# Mutations in a minibinder against a DUF86 domain-containing protein

The target is a DUF86 domain-containing protein from an Armatimonadota bacterium.

Target sequence: MARFNEELIAQRIAEIRQAVALLEPYARMSQQQFLTNREAVDAAKYRLLMGIESCAQVCSHLFSRLKGQAPDSIPSCFEQLSELGVVSAELAARLVQMARFRNMLVHRYQLVDDDRVYEIVQQSIQDWEAFIDNVQSFVEGYGYATPQE

Starting binder sequence: QDFEKEAHKLIKQYMELMAKGSKGDDDDDVFDFTEEDLKEFEELKKKFEELMEAIAKAGNPDLLEQFGPDFSFLVNMFLKFIAKNQ

Here is the predicted structure of the unmutated complex.
């Protein structure tokens, strides 16, 4: 059995890329255009949730296969991926912030700040592309070098 | 008859239902859904399915491609929360 389930990872990456594609029209809006379009704001919220959850599922898979246990939380998972060398500390910090925003979307949907949604849309596209690249590089490199510890 | 507006309305109702069952702001997904909440979820799920069927019958594959993943994702997420809290 391979160290990582590459089919699962590829499927989650496809979901992340779809979320990016669905968010791009909102990213191209000015902030004022976005904030005055209730449908765009509401759509962006659940599409962000979709992308964040797919990133979290990749994180959980990698962490579980590397550490032999489930991560304590989505934010701690992304933090641990930096320590495991999957992502940079800077990217991990932004993914942790995104994971905390995901918690607001799930638990406090009516309190979510629309200005904050716009900011996260702008940042998430870049961060998710970087996450995908880092995950693919890590998995590819790991498959050629089996750890002997 | 505006399929997009109805889709966004139903998705918003789903998001509000998840927040209604939430047990706080913690990093753990802890929910306490009442029997009424579960009935509301099933009604929303039926409305989503009826909407997707109507879009398919209208022959609009672009809208199916746009909203199908969103609905599937939200339904599966809610079902996971229900199973975890049984």

All structures and mutation effects described here are computed, and none is measured by experiment.

## Trial 1: Met15Trp and Asp26Thr

With Met15Trp and Asp26Thr in the binder, affinity will probably fall far below that of the reference, the best design so far, which here is the starting one. In helix 1, Trp15 lies against target Leu49 and Tyr109, as methionine does. In the loop, Asp26 grazes target Asn103 and His107, and Thr26 only the latter. Binder Ser22 gains a hydrogen bond to the backbone of target His107, but binder Glu16, Asp29 and Met77 lose contacts. The bulky tryptophan may disturb the fit, though neither mutation is tested alone. Both are dropped.

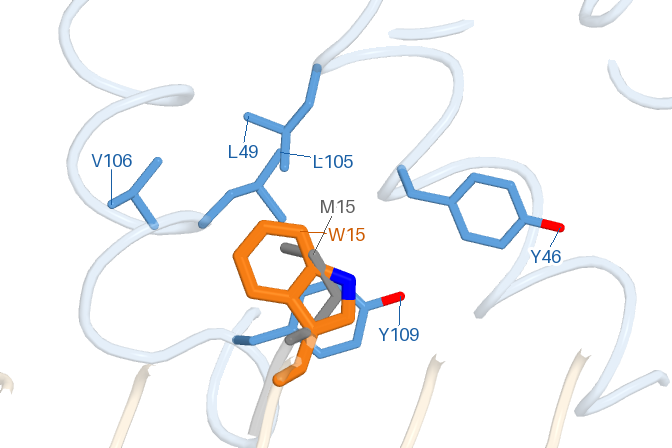
Met15Trp near target Leu49, Leu105 and Tyr109, with the old side chain in gray, the new one in orange and target residues in blue. Each close-up shows one of several predicted models, with close polar atoms joined by dashes; a bond that most other predictions lack is treated as absent in the text.

## Trial 2: His8Val and Glu16Thr

His8Val with Glu16Thr is a probable wash for binding. Valine trades histidine's contacts with target Glu39, Ala43 and Tyr46, including a hydrogen bond to the tyrosine, for contact with target Asp42. Thr16 keeps target Gln110 but loses Tyr109, while binder Lys12 picks up that tyrosine and binder Ala19 meets target His107. These helix 1 contacts appear replaceable. The reference stays.

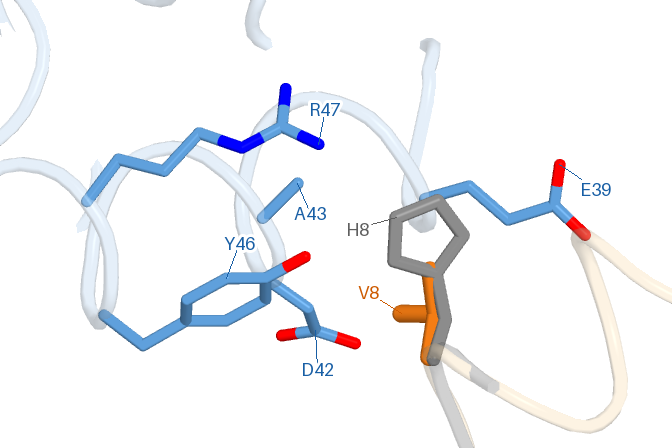
His8Val beside target Glu39, Asp42, Ala43 and Tyr46.

## Trial 3: Ser22Thr and Phe81Trp

Under Ser22Thr and Phe81Trp, predicted binding deteriorates versus the reference. In the loop, Thr22 preserves serine's hydrogen bond and packing with target His107 and adds a bond to its backbone, but binder Asp29 loses its bond to that histidine. In helix 3, Phe81 rests on target Val106, whereas Trp81 only brushes target Arg102. Either loss could be responsible, and neither mutation is kept.

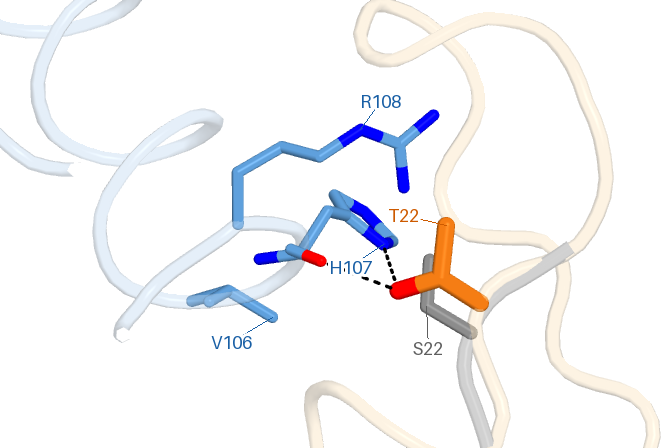
Ser22Thr beside target Val106, His107 and Arg108.

## Trial 4: Met15Ile and Glu16Lys

Met15Ile and Glu16Lys are predicted to make the design bind far worse. In the reference, Met15 touches target Leu49 and Tyr109, and Glu16 touches target Tyr109 and Gln110. The mutant cannot be placed reliably on the target, so its contacts are unknown. Branching at position 15 or the charge reversal at 16 might be the cause. Both are discarded.

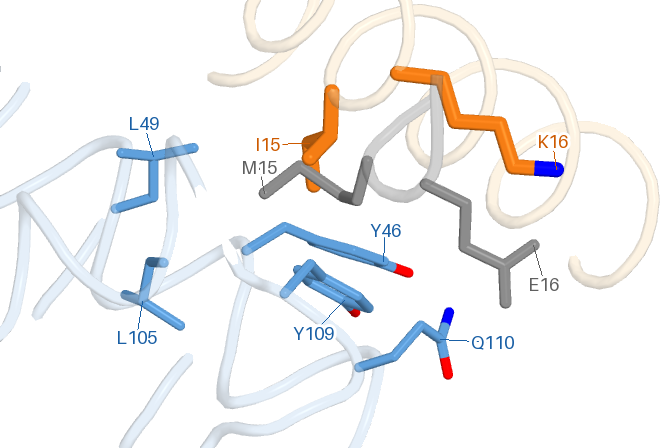
Met15Ile and Glu16Lys with target Leu49, Tyr109 and Gln110.

## Trial 5: Phe73Tyr

With Phe73Tyr, affinity for the target will probably decrease. Either ring, on helix 3, sits against target Leu49, Met50 and Glu53, and tyrosine adds a hydrogen bond to that glutamate. Binder Glu16 gains a bond to target Gln110, while binder Met77 loses touch with target Glu53. Burying a hydroxyl means stripping water from it, a cost the new bond may not repay. Phe73 stays.

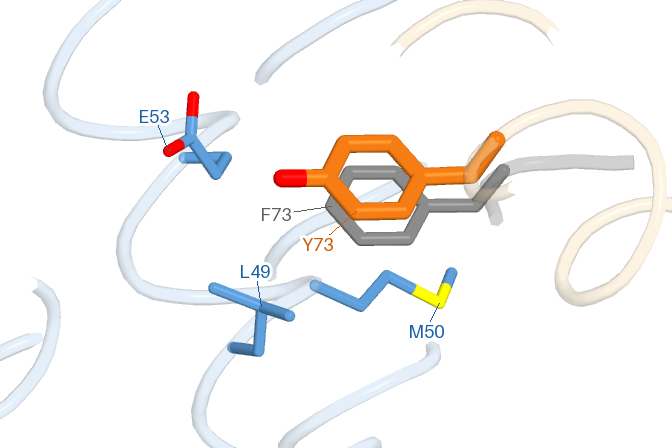
Phe73Tyr against target Leu49, Met50 and Glu53.

## Trial 6: Ile11Phe and Asp29Tyr

Ile11Phe with Asp29Tyr is a probable large impairment to binding. Position 11, in helix 1, contacts target Tyr46 either way. In the loop, Asp29 forms a salt bridge with target Arg102 and a hydrogen bond to target His107, while Tyr29 simply lies against target Asn103, His107 and Arg108. Losing the charge pair is a plausible cause, although Phe11 may contribute. The reference is unchanged.

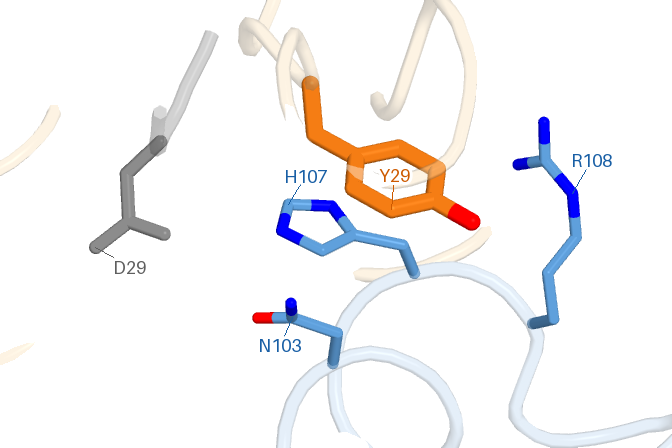
Asp29Tyr near target Asn103, His107 and Arg108, with the old binder laid onto the new pose.

## Trial 7: Phe31Asp

After Phe31Asp, predicted binding deteriorates sharply versus the reference. Phe31 reaches from the loop to cover target Val106 and His107, and the mutant yields no trustworthy bound arrangement. A small, charged side chain presumably cannot replace the ring's nonpolar surface. Phe31 is retained.

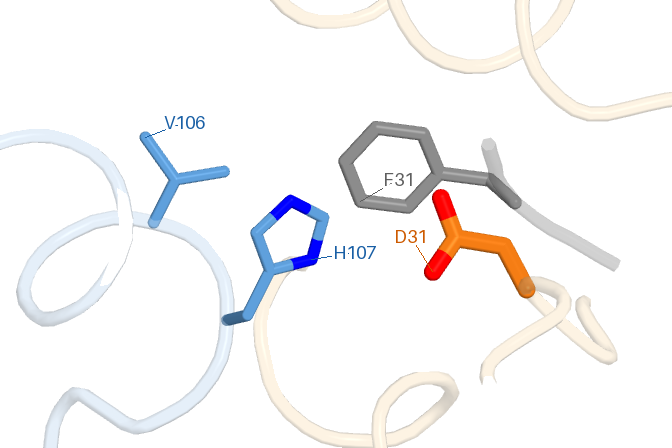
Phe31Asp with target Val106 and His107.

## Trial 8: Asp27Val

Asp27Val is expected to leave the design binding about as well as before. The loop aspartate hydrogen-bonds to target Asn103, which valine hardly reaches. That bond seems to add little, perhaps because water can satisfy the same groups. The reference keeps Asp27.

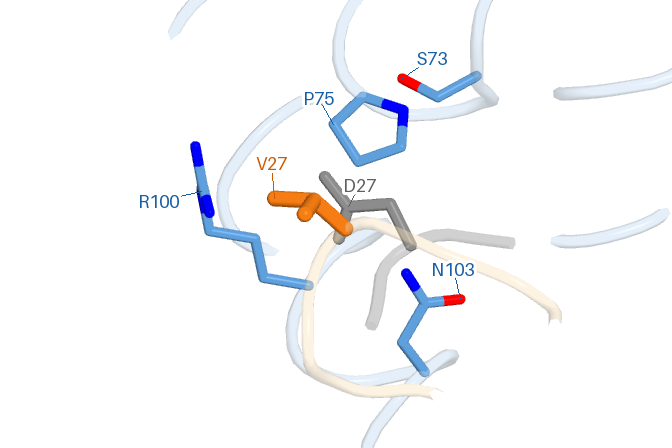
Asp27Val near target Ser73, Pro75, Arg100 and Asn103.

## Trial 9: Asp26Pro

With Asp26Pro, affinity for the target will probably increase. Where aspartate only skims target Asn103 and His107, proline settles against both, and its backbone hydrogen-bonds to the histidine. Binder Ser22 also gains a hydrogen bond to target Arg108. Proline restricts backbone motion and may hold the loop in a shape that suits this surface, a constraint the threonine of trial 1 lacks. This design becomes the reference.

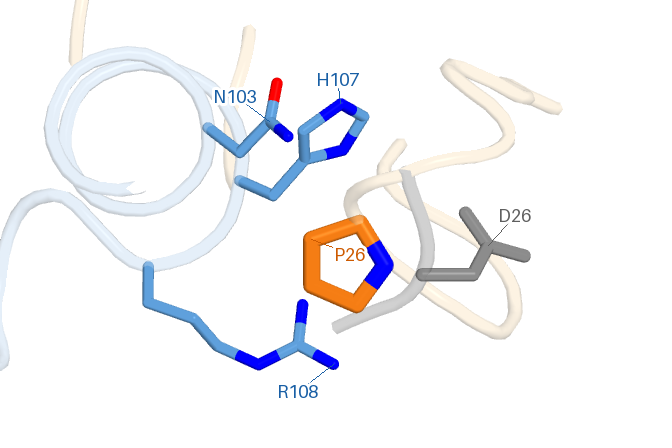
Asp26Pro beside target Asn103, His107 and Arg108.

## Trial 10: Ser22Asn

Ser22Asn is a probable severe impairment to binding. Like serine, asparagine touches and hydrogen-bonds to target His107, but it misses the bond to target Arg108. The site may need serine's small size and precisely placed hydroxyl, a reading also compatible with the threonine of trial 3. Ser22 stays.

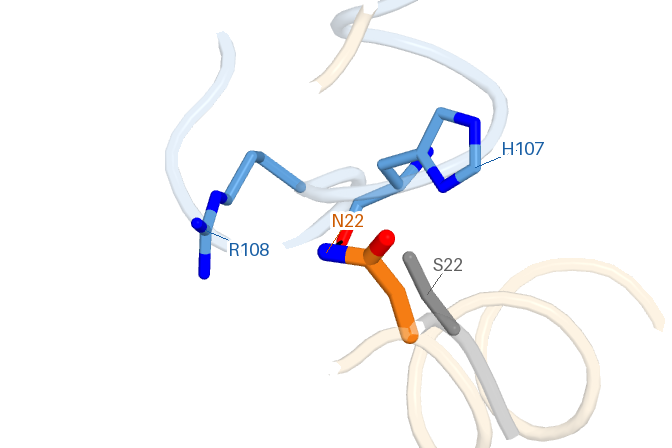
Ser22Asn beside target His107 and Arg108.

## Trial 11: Phe67Met and Phe71Ala

Under Phe67Met and Phe71Ala, modelled binding deteriorates versus the reference. Position 67 loses a faint contact with target Arg47, and position 71 has no lasting target contact before or after. Binder Pro26 loses its backbone bond to target His107 while reaching target Met104, and binder Pro69 meets target Gln18. These helix 3 rings may support the binder's own fold, which would make the effect indirect. Neither mutation is kept.

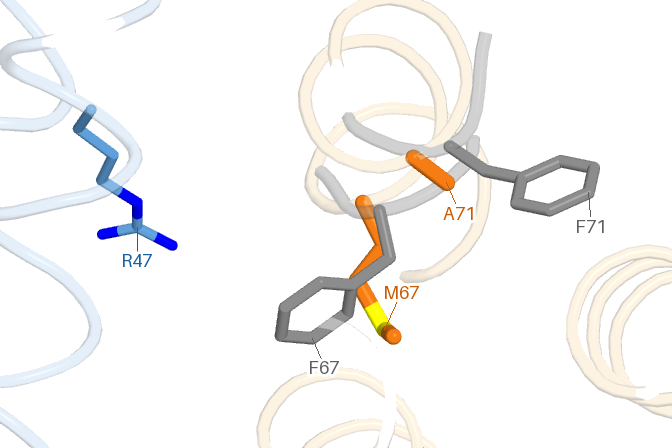
Phe67Met and Phe71Ala with target Arg47.

## Trial 12: His8Leu and Met77Gly

His8Leu and Met77Gly are predicted to make the design bind worse. Leu8 touches target Ala43, as His8 does in the current reference. Gly77 gives up methionine's contacts with target Leu49 and Glu53. Despite some new packing elsewhere, binder Phe81 leaves target Val106 and binder Pro26 loses its bond to target His107. Glycine, which removes the side chain and can loosen a helix, is the likelier cause, though it is not isolated. Both are dropped.

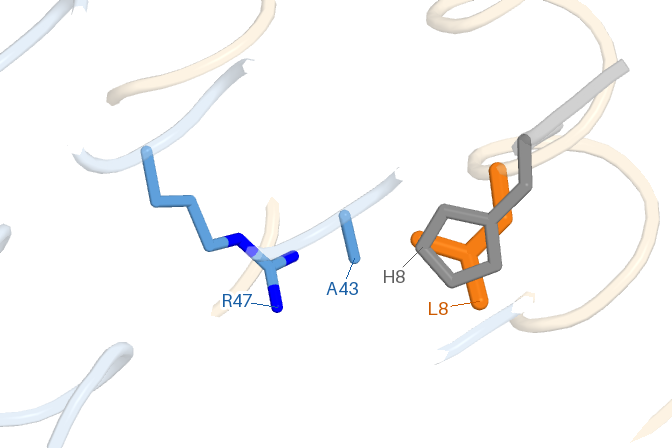
His8Leu near target Ala43 and Arg47.

## Trial 13: Asp27Thr and Asp29Glu

With Asp27Thr and Asp29Glu, affinity will probably drop steeply. Thr27 loses the hydrogen bond to target Asn103, a loss tolerated in trial 8. Glu29 keeps the salt bridge with target Arg102, but loses aspartate's hold on target His107 and comes close to the like charge of target Glu53. This suggests that length matters at position 29 as well as charge. The reference stands.

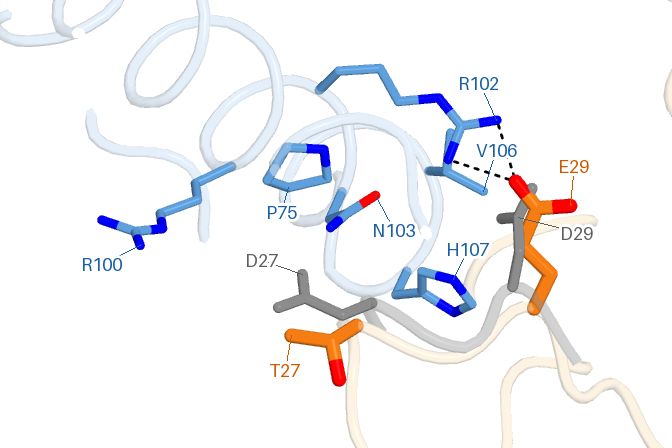
Asp29Glu and Asp27Thr near target Arg100, Arg102, Asn103 and His107.

## Trial 14: Gln66Val and Phe67Tyr

Gln66Val with Phe67Tyr is a probable improvement in binding. Both helix 3 positions lightly touch target Arg47 before and after, with Val66 now also brushing target Gln18 and Tyr67 target Tyr46. Binder Asp70 and Leu74 gain packing against target Met50, while binder Asp70, Met77 and Phe81 lose it against target Tyr46, Glu53 and Val106, respectively. The helix may reseat, but the contacts do not clearly explain the gain. Both mutations join Asp26Pro in the reference.

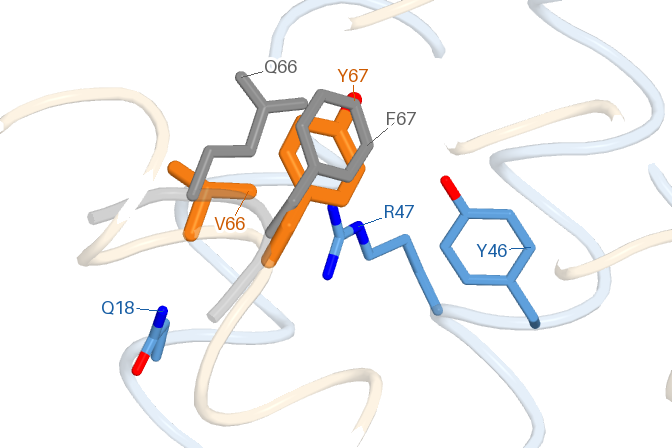
Gln66Val and Phe67Tyr near target Gln18, Tyr46 and Arg47.

## Trial 15: Pro26Arg and Asp70Trp

After Pro26Arg and Asp70Trp, predicted binding deteriorates greatly versus the reference. Pro26 nestles against target Asn103, Met104, His107 and Arg108, whereas Arg26 rests only on the histidine and makes a backbone hydrogen bond to the asparagine. Binder Gly24 and Asp29 lose hydrogen bonds, although binder Asp25 gains a salt bridge with target Arg108. Trp70 exchanges a salt bridge with target Arg47 and contact with target Met50 for contact with target Tyr46. A looser loop, tryptophan's bulk or both could be at fault. Neither mutation is carried forward.

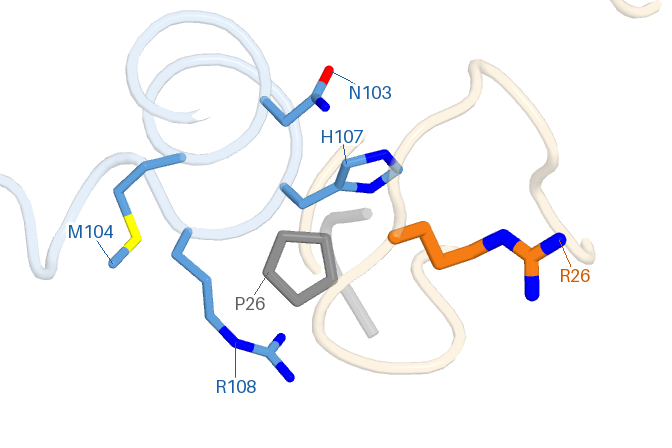
Pro26Arg beside target Asn103, Met104, His107 and Arg108.

## Trial 16: Ile11Met and Asp70Ser

Ile11Met and Asp70Ser are predicted to make the design bind better. Met11 keeps isoleucine's contact with target Tyr46, and Ser70 stays against target Met50 while giving up the salt bridge with target Arg47. Binder Lys12 and Ala19 now meet target Tyr109 and binder Met15 reaches target Leu105, although binder Leu74 leaves target Met50. Flexible methionine and small serine may let helix 1 seat more closely, but their contributions cannot be separated. Both enter the reference.

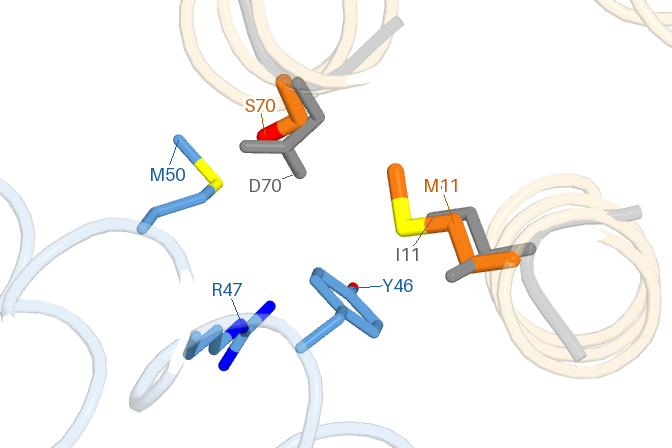
Asp70Ser and Ile11Met near target Tyr46, Arg47 and Met50.

## Ile11Met, Asp26Pro, Gln66Val, Phe67Tyr and Asp70Ser together

The design from trial 16 is the best overall. It is predicted to bind far better than the starting design, and its interface is modelled with confidence.

Final binder sequence: QDFEKEAHKLMKQYMELMAKGSKGDPDDDVFDFTEEDLKEFEELKKKFEELMEAIAKAGNPDLLEVYGPSFSFLVNMFLKFIAKNQ

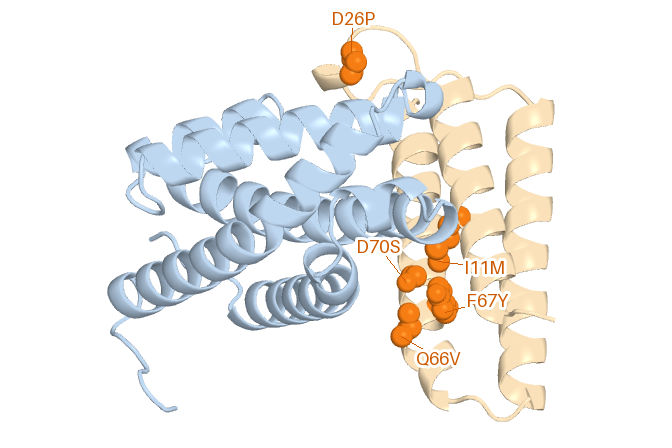
The whole final complex, with the target in pale blue, the binder in pale orange and the side chains that differ from the start as orange spheres.

## What the predictions favor against this target

In the binder's loop, the predictions favor a close fit around target His107: a small hydroxyl at Ser22, a rigid Pro26 and a nonpolar ring at Phe31, each supported by a single mutation. Paired mutations also point to a short acid at Asp29, which reaches both target Arg102 and His107.

On the binder's helices, they favor nonpolar side chains: Met11 against target Tyr46, Met15 against target Leu49, Leu105 and Tyr109, and Phe73 and Met77 around target Leu49 and Glu53. Binder Val66 and Tyr67 are favored as a pair, and in the final model they touch target Leu22 and hydrogen-bond to target Arg47, respectively. A small Ser70 beside target Met50 is favored together with Met11. Binder positions 8, 16 and 27 accept at least some substitutions.

The predictions argue against asparagine at binder position 22, aspartate at 31 and tyrosine at 73. Less certainly, because the mutations come in pairs, they also argue against lengthening or neutralizing Asp29, a bulky or branched residue at 15, tryptophan at 70 or 81, glycine at 77, and removing the rings at 67 and 71.